# A nanobody against a DUF302 domain-containing protein

The target was a DUF302 domain-containing protein from Propionibacteriaceae: MNYGLRIDLERPFDDVVALTKDSLAESGFGILTEINLKQTLKNKLDVDIDDQIILGACNPGFAFKGLQVEPSLGLLLPCNVVVRHTAGVTVVEAIDPETMVAITDNPEMEPLADEVREALRAALDRVYVSATGNPEGV

The starting nanobody, numbered sequentially along the chain, was: EVQLVESGGGVVQPGGSLRLSCAASGFISRWDWMAWYRQAAGIERELIASILFGGPADYVDSVKGRFTISRDNSENTMYLQMNSLRAEDTGLYYCARIGGADFWSLYWGQGTLVTVSS

A model of the two together, with the target as the first chain:
Amino acid sequence: MNYGLRIDLERPFDDVVALTKDSLAESGFGILTEINLKQTLKNKLDVDIDDQIILGACNPGFAFKGLQVEPSLGLLLPCNVVVRHTAGVTVVEAIDPETMVAITDNPEMEPLADEVREALRAALDRVYVSATGNPEGV
Amino acid sequence: EVQLVESGGGVVQPGGSLRLSCAASGFISRWDWMAWYRQAAGIERELIASILFGGPADYVDSVKGRFTISRDNSENTMYLQMNSLRAEDTGLYYCARIGGADFWSLYWGQGTLVTVSS
């Protein structure tokens, strides 16, 4: 069972992070939080992991409408988008908003979750096209 | 940078109608939140209608049933159809937009004046 949307790119980590932030902005998502997991674990535990950053993406209109139908939605916000590098591949993953419908057990969330998924999918597709020069390969 | 330009304001008698337009000069995502606000003299600006991706729209109680917000994504334009206008609807009407890159910034138009008087 897959709880995320994913693309894989043969591009440097830092390039993909920049493309991802720009593409999320085109879908109306601002970055509210940013956690560099590699640096955090190095600083706190002196352990090394491959590059990984967590971007807390928020579309204020989606948040406003979601809170009108699900007052506890803040427990599931912001939408996390992860960029990680492994074995020469940079992976971008976004939370699948259908998980919010499942966790809240609130069918009124379904139409909004569908639109959020469409916005996140479009953002990932733009990153893919920008990184490869190919029209939507996913 | 996206710029917003309102039009369609004017003088109208009570019971009359006006249609306001808000044209954007740059890219607007269908997932951007857009809204109409109004400001009467001496009063703070108030949100009156908002729309995300073409619906459903949200309205404050004082305009429900009389005003209809809509957007034409192919034309980067948002509309406010105002029917059954009342004197208390007089004020400056602003369109507004939030883009995702700046969560705390509303982008505003310059406003279009609506005057309802007999």

All structures and binding outcomes here were predicted by computation, and none was measured.

## CDR1 and its neighboring loops

The starting design was the first template. The first mutant changed S to Y at position 29 in CDR1 and L to Q at position 52 in CDR2. S29 had hydrogen-bonded to the backbone of target E26, and L52 had rested against target G61, F62 and K65. The binding outlook was likely negative. No reliable pose emerged, and either the added bulk or the lost hydrophobic contact could have been responsible.

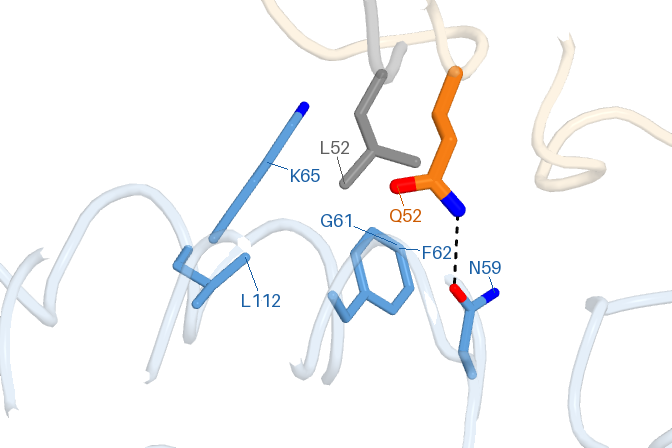
L to Q at position 52 near target G61, F62 and K65, with the old side chain gray, the new one orange and target residues blue. In every panel, a dashed line is a polar contact in that particular model; the text goes by what most predictions agree on, which may be fewer bonds.

The next mutant combined W to F at position 31 with I to D at position 98 in CDR3. W31 had lain against target S27, F62, E118, A119 and A122, its backbone hydrogen-bonded to N59, while I98 had touched target P60. The mutant was modelled as a compromised binder. It could not be placed confidently, and both the smaller ring and the charge beside a proline were plausible causes.

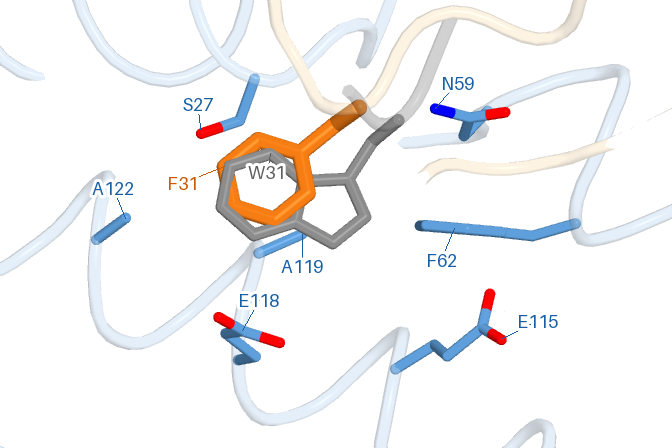
W to F at position 31 among target S27, F62, A119 and A122.

A single mutation, W to T at position 31, replaced the same broadly packed ring. The result was a predicted affinity loss. No dependable complex was found, probably because threonine was too short to span the target helices.

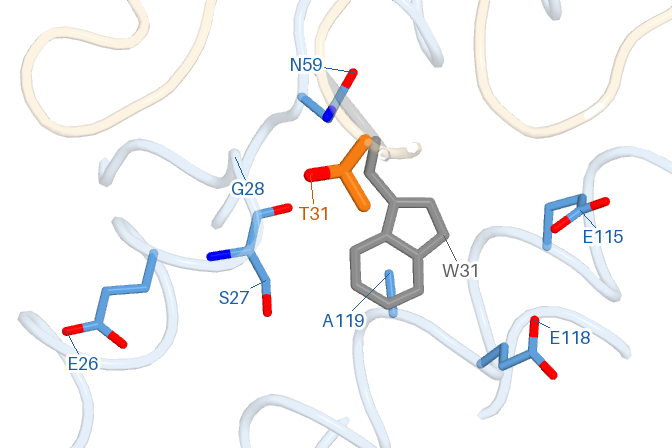
W to T at position 31 near target S27, N59 and A119.

## CDR3 and the edge of CDR2

G to D at position 100 altered a CDR3 residue that had shared a backbone hydrogen bond with target G30. Predicted affinity was similar to the template's. The aspartate only grazed target A25, suggesting that the original bond was dispensable, and the template was kept.

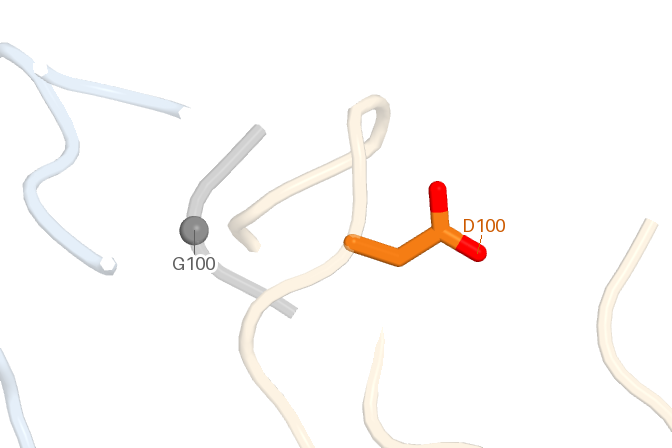
G to D at position 100, with the old binder laid onto the new pose and no target residue close enough to draw.

F to Y at position 53 added a hydroxyl to a CDR2 ring that had just brushed target E115. The binding outlook was likely neutral. Tyrosine made the same marginal contact, apparently offering nothing extra, and was not retained.

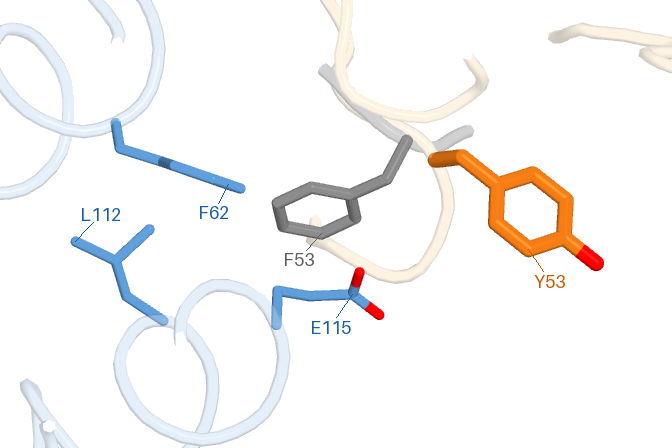
F to Y at position 53 near target F62, L112 and E115.

F to P at position 103 removed a CDR3 aromatic ring from target L32, C58 and P60. The mutant behaved in prediction as an improved binder and became the template. Proline lay against a different patch, target A25, G28, F29 and G30. Binder W104 gained contact with target G30 and a hydrogen bond to the C58 backbone, while binder F53 reached target L112. The compact, rigid proline may have suited the glycine-rich surface and positioned W104 to take over the vacated site.

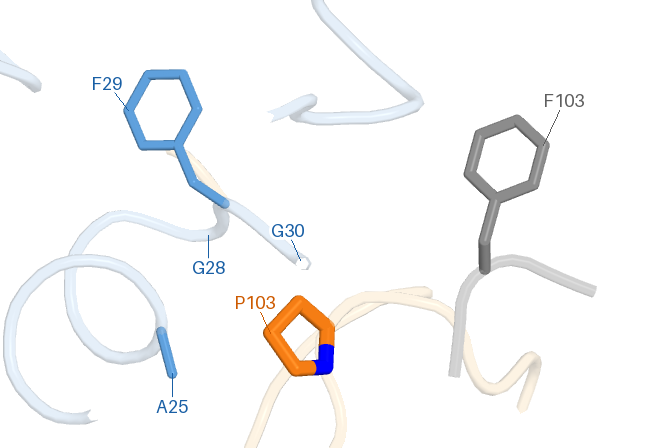
F to P at position 103 against target A25, G28, F29 and G30, with the old binder laid onto the new pose.

R to K at position 30 was paired with W to K at position 104. R30 had formed salt bridges with target E115 and E118, and W104 had covered target G30, L32, C58 and P60. A large affinity loss was predicted, with no credible pose. Lysine preserved the charge at 30 but not the aromatic surface at 104, making the latter the likelier cause, though neither mutation was tested alone.

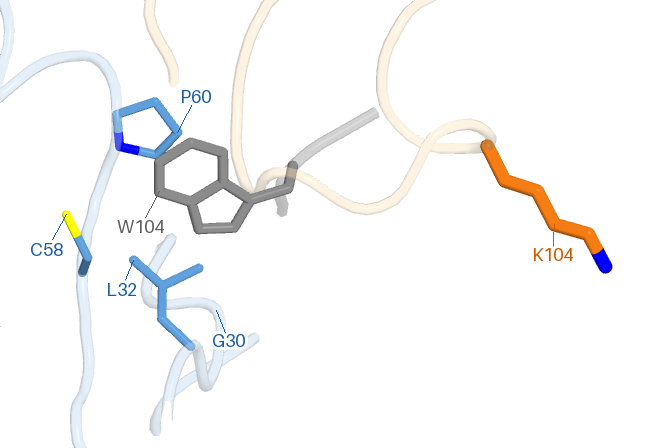
W to K at position 104 near target G30, L32, C58 and P60, with the mutant laid onto the earlier pose.

F to Y at position 53 was tried again, now that the ring lay against target F62, L112 and E115. Computed affinity was similar to the template's. Tyrosine exchanged target L112 for K65, and binder framework residue L47 met target F64. These shifts seemed to balance out, and phenylalanine stayed.

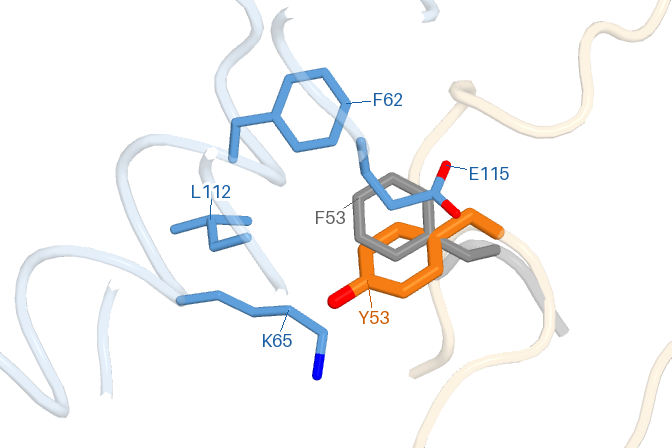
F to Y at position 53 among target F62, K65, L112 and E115.

I to L at position 98 moved the branch point of the side chain touching target P60. The binding outlook was likely neutral, so isoleucine remained. Leucine kept that contact, as expected of a similarly sized hydrophobic residue. Elsewhere, binder W31 gained a hydrogen bond to target E115 and binder W33 met target F64, while binder W104 left target G30.

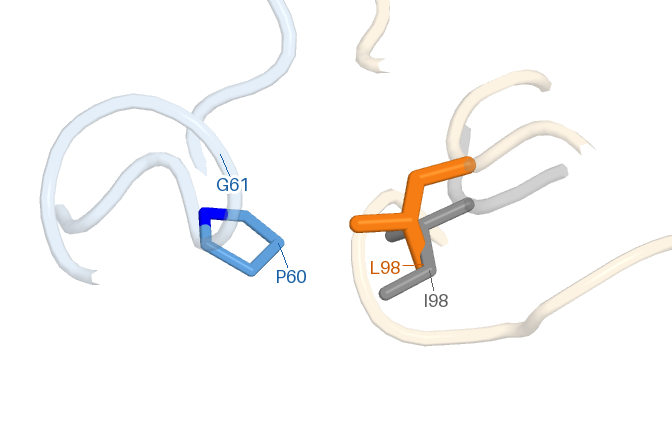
I to L at position 98 beside target P60 and G61.

## Around the target helices

S to F at position 29 accompanied W to Y at position 31. The serine had only skimmed target E26, whereas the tryptophan had spanned target S27, F62, E118, A119 and A122. The mutant was modelled as a compromised binder and lacked a trustworthy pose. Reduced packing at 31 was a plausible reason, but a cost at 29 could not be excluded.

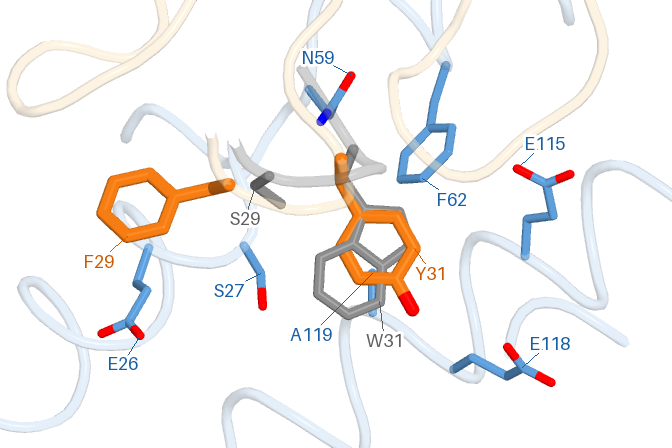
W to Y at position 31 and S to F at position 29 near target E26, S27, F62 and A119.

W to F at position 31 was then combined with P to F at position 103, changing both that tryptophan and the proline against target A25 and G28 to G30. The predicted affinity loss was large. No convincing complex formed, perhaps because two separate parts of the interface were disturbed at once.

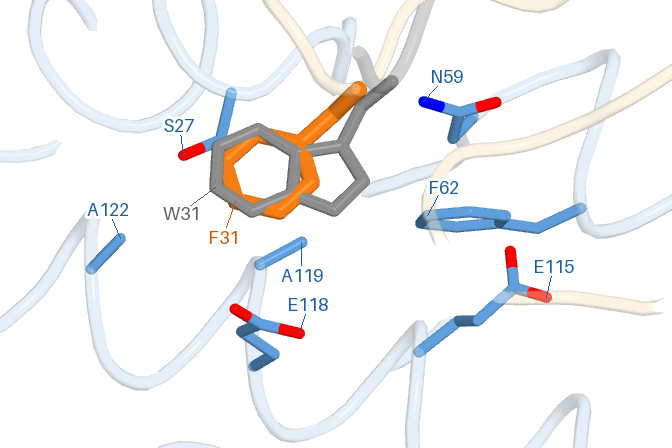
W to F at position 31 near target S27, F62, E118 and A119.

G to L at position 55 placed a side chain where CDR2 had made no consistent target contact. Predicted affinity was higher than the template's, and the mutation was carried forward. Leucine settled against target K65, P111, L112 and E115, while binder F53 lost its contacts with target F62 and L112. The gain probably came from burying nonpolar surface, including the carbon stems of the two charged residues.

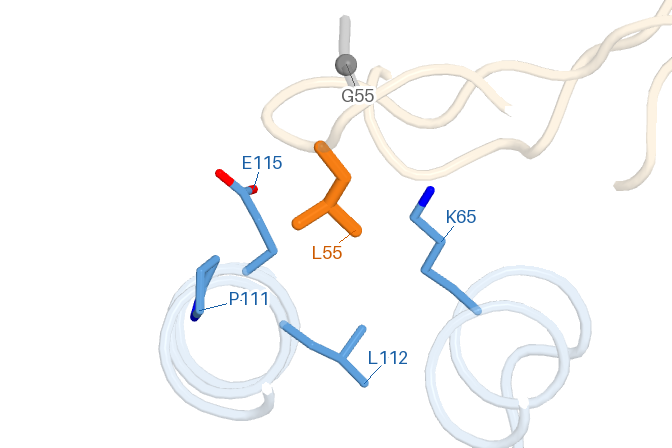
G to L at position 55 against target K65, P111, L112 and E115, with the old binder laid onto the new pose.

Next door, G to H at position 54 replaced a residue in glancing contact with target E115. The binding outlook was likely negative. Histidine touched E115 just as lightly, so the contacts did not explain the result. The loop may have needed glycine's backbone freedom.

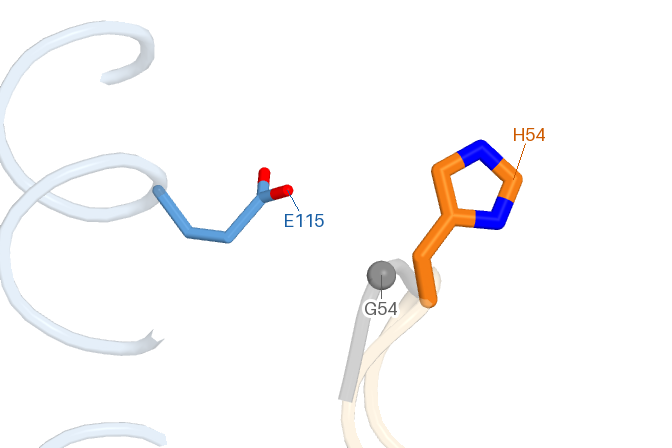
G to H at position 54 beside target E115.

## The base of CDR3

I to V at position 98 shortened the side chain against target P60 by one carbon. The mutant behaved in prediction as an improved binder and became the template. Valine still touched P60, and the contacts offered no explanation. Since leucine had been neutral, a slightly smaller residue may simply have fitted more easily.

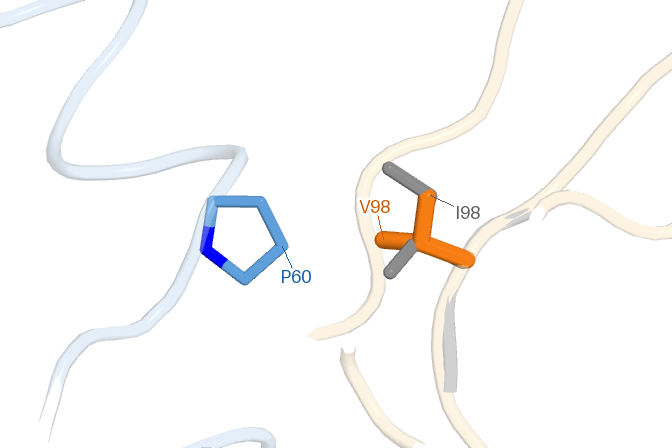
I to V at position 98 beside target P60.

## The CDR1 face

W to H at position 31 put a smaller, more polar ring in place of the one contacting target S27, F62, E118, A119 and A122. An affinity loss was predicted. Histidine kept the backbone bond to target N59 but no longer reached E118 or A122, and binder W104 lost target G30. Incomplete coverage of the helix was the likely cost.

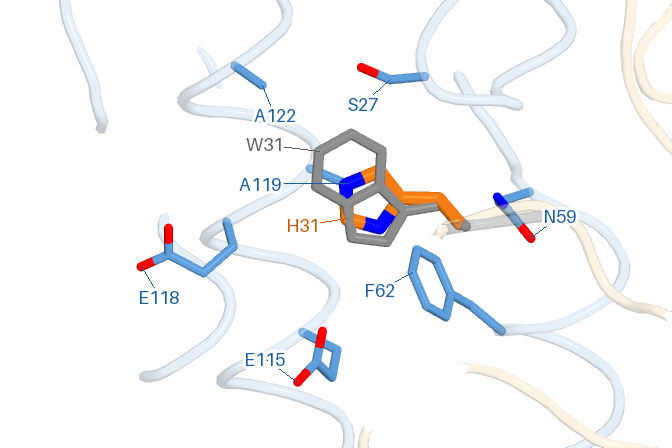
W to H at position 31 among target S27, F62, E118, A119 and A122.

I to T at position 28 came with S to R at position 29. I28 had made no lasting contact, and S29 had only brushed target E26. Computed affinity was higher than the template's, and both mutations were kept. Arginine lay along target A25 and E26 and hydrogen-bonded to the A25 backbone, while threonine stayed free and binder W104 lost target G30. Arginine's long reach was a plausible explanation, but its effect was not isolated.

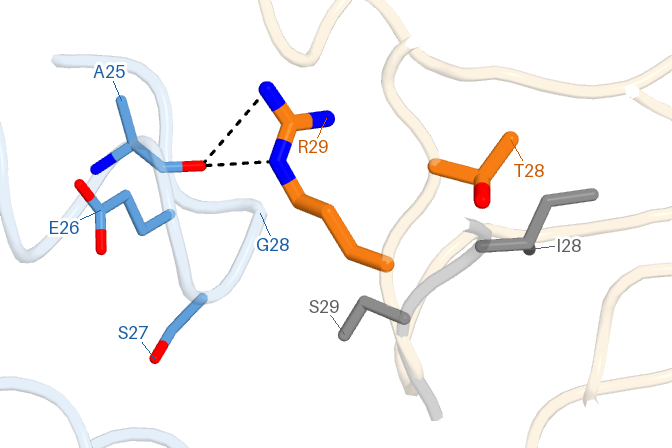
S to R at position 29 and I to T at position 28 near target A25, E26, S27 and G28.

W to L at position 31 was joined by S to T at position 50 in CDR2. Besides its usual contacts, W31 in this template had hydrogen-bonded to target E115, while S50 had no regular target partner. The binding outlook was likely strongly negative. Leucine contacted target F29, N59, E115, V116 and A119, giving up S27, F62, E118, A122 and the E115 hydrogen bond. Binder R29 also lost target E26, and binder L52 lost target F62. Removing the flat ring may have unsettled its neighbors, although the mutation at 50 could have contributed.

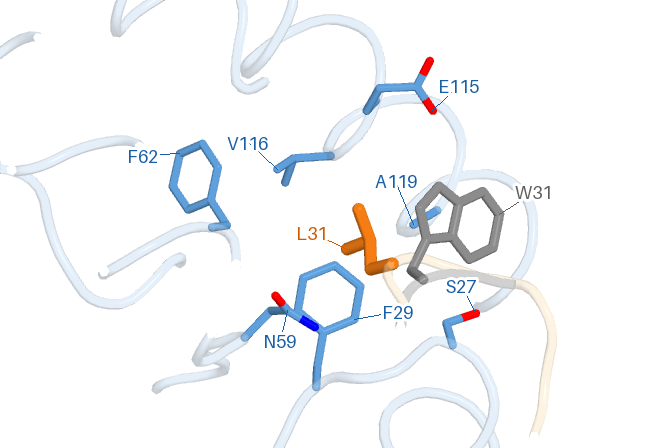
W to L at position 31 near target F29, N59, E115, V116 and A119.

W to Y at position 31, on its own, replaced the same packed and hydrogen-bonded ring. The mutant was modelled as a compromised binder. Tyrosine retained target S27, F62 and A119 but lost E118, A122 and both hydrogen bonds, suggesting that aromatic character alone was insufficient.

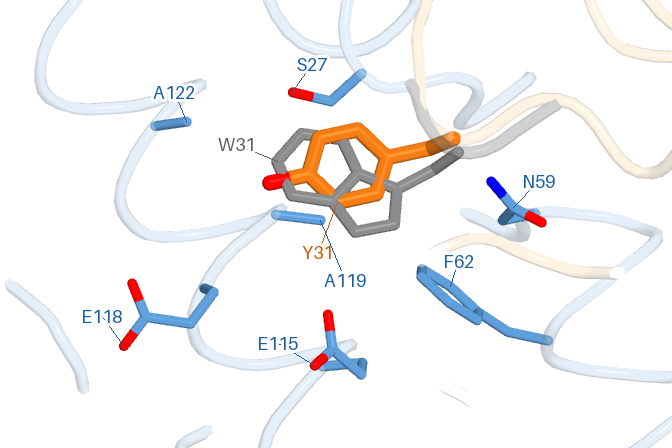
W to Y at position 31 among target S27, N59, F62, E115 and A119.

## The whole interface

The best design carried T28, R29, L55, V98 and P103. It was predicted to bind far better than the starting nanobody, with moderate confidence in the modelled interface.

Its sequence was: EVQLVESGGGVVQPGGSLRLSCAASGFTRRWDWMAWYRQAAGIERELIASILFGLPADYVDSVKGRFTISRDNSENTMYLQMNSLRAEDTGLYYCARVGGADPWSLYWGQGTLVTVSS

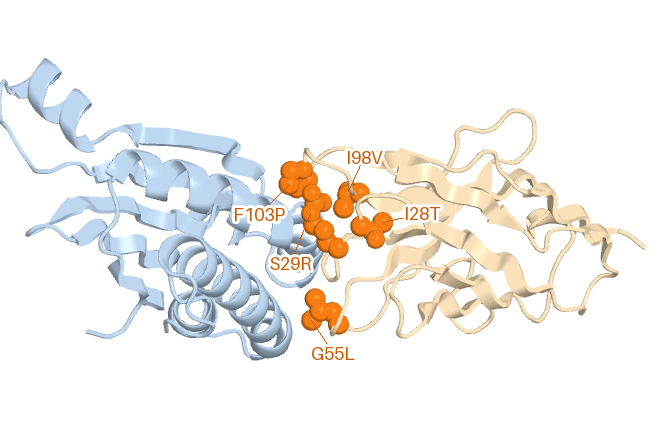
The final complex, with the target pale blue, the binder pale orange and side chains differing from the start as orange spheres.

The predictions favored tryptophan at binder position 31, bridging target S27, F62 and the helix bearing A119. In CDR3 they favored proline at 103 against the glycine-rich patch, tryptophan at 104 over target L32, C58 and P60, and a small hydrophobic valine at 98. In CDR2, leucines at 52 and 55 covered the surfaces around target F62 and L112. Arginine at 29 was favored together with threonine at 28. Binder W33 and L47 against target F64, and binder P56 and D58 bonded to target K65, completed the interface but were never varied.

The predictions argued against replacing binder W31 with any smaller residue tried, and against histidine at 54. Glutamine at 52, aspartate at 98, lysines at 30 and 104, threonine at 50 and aromatic residues at 29 also warranted caution, although each appeared only in a double mutant.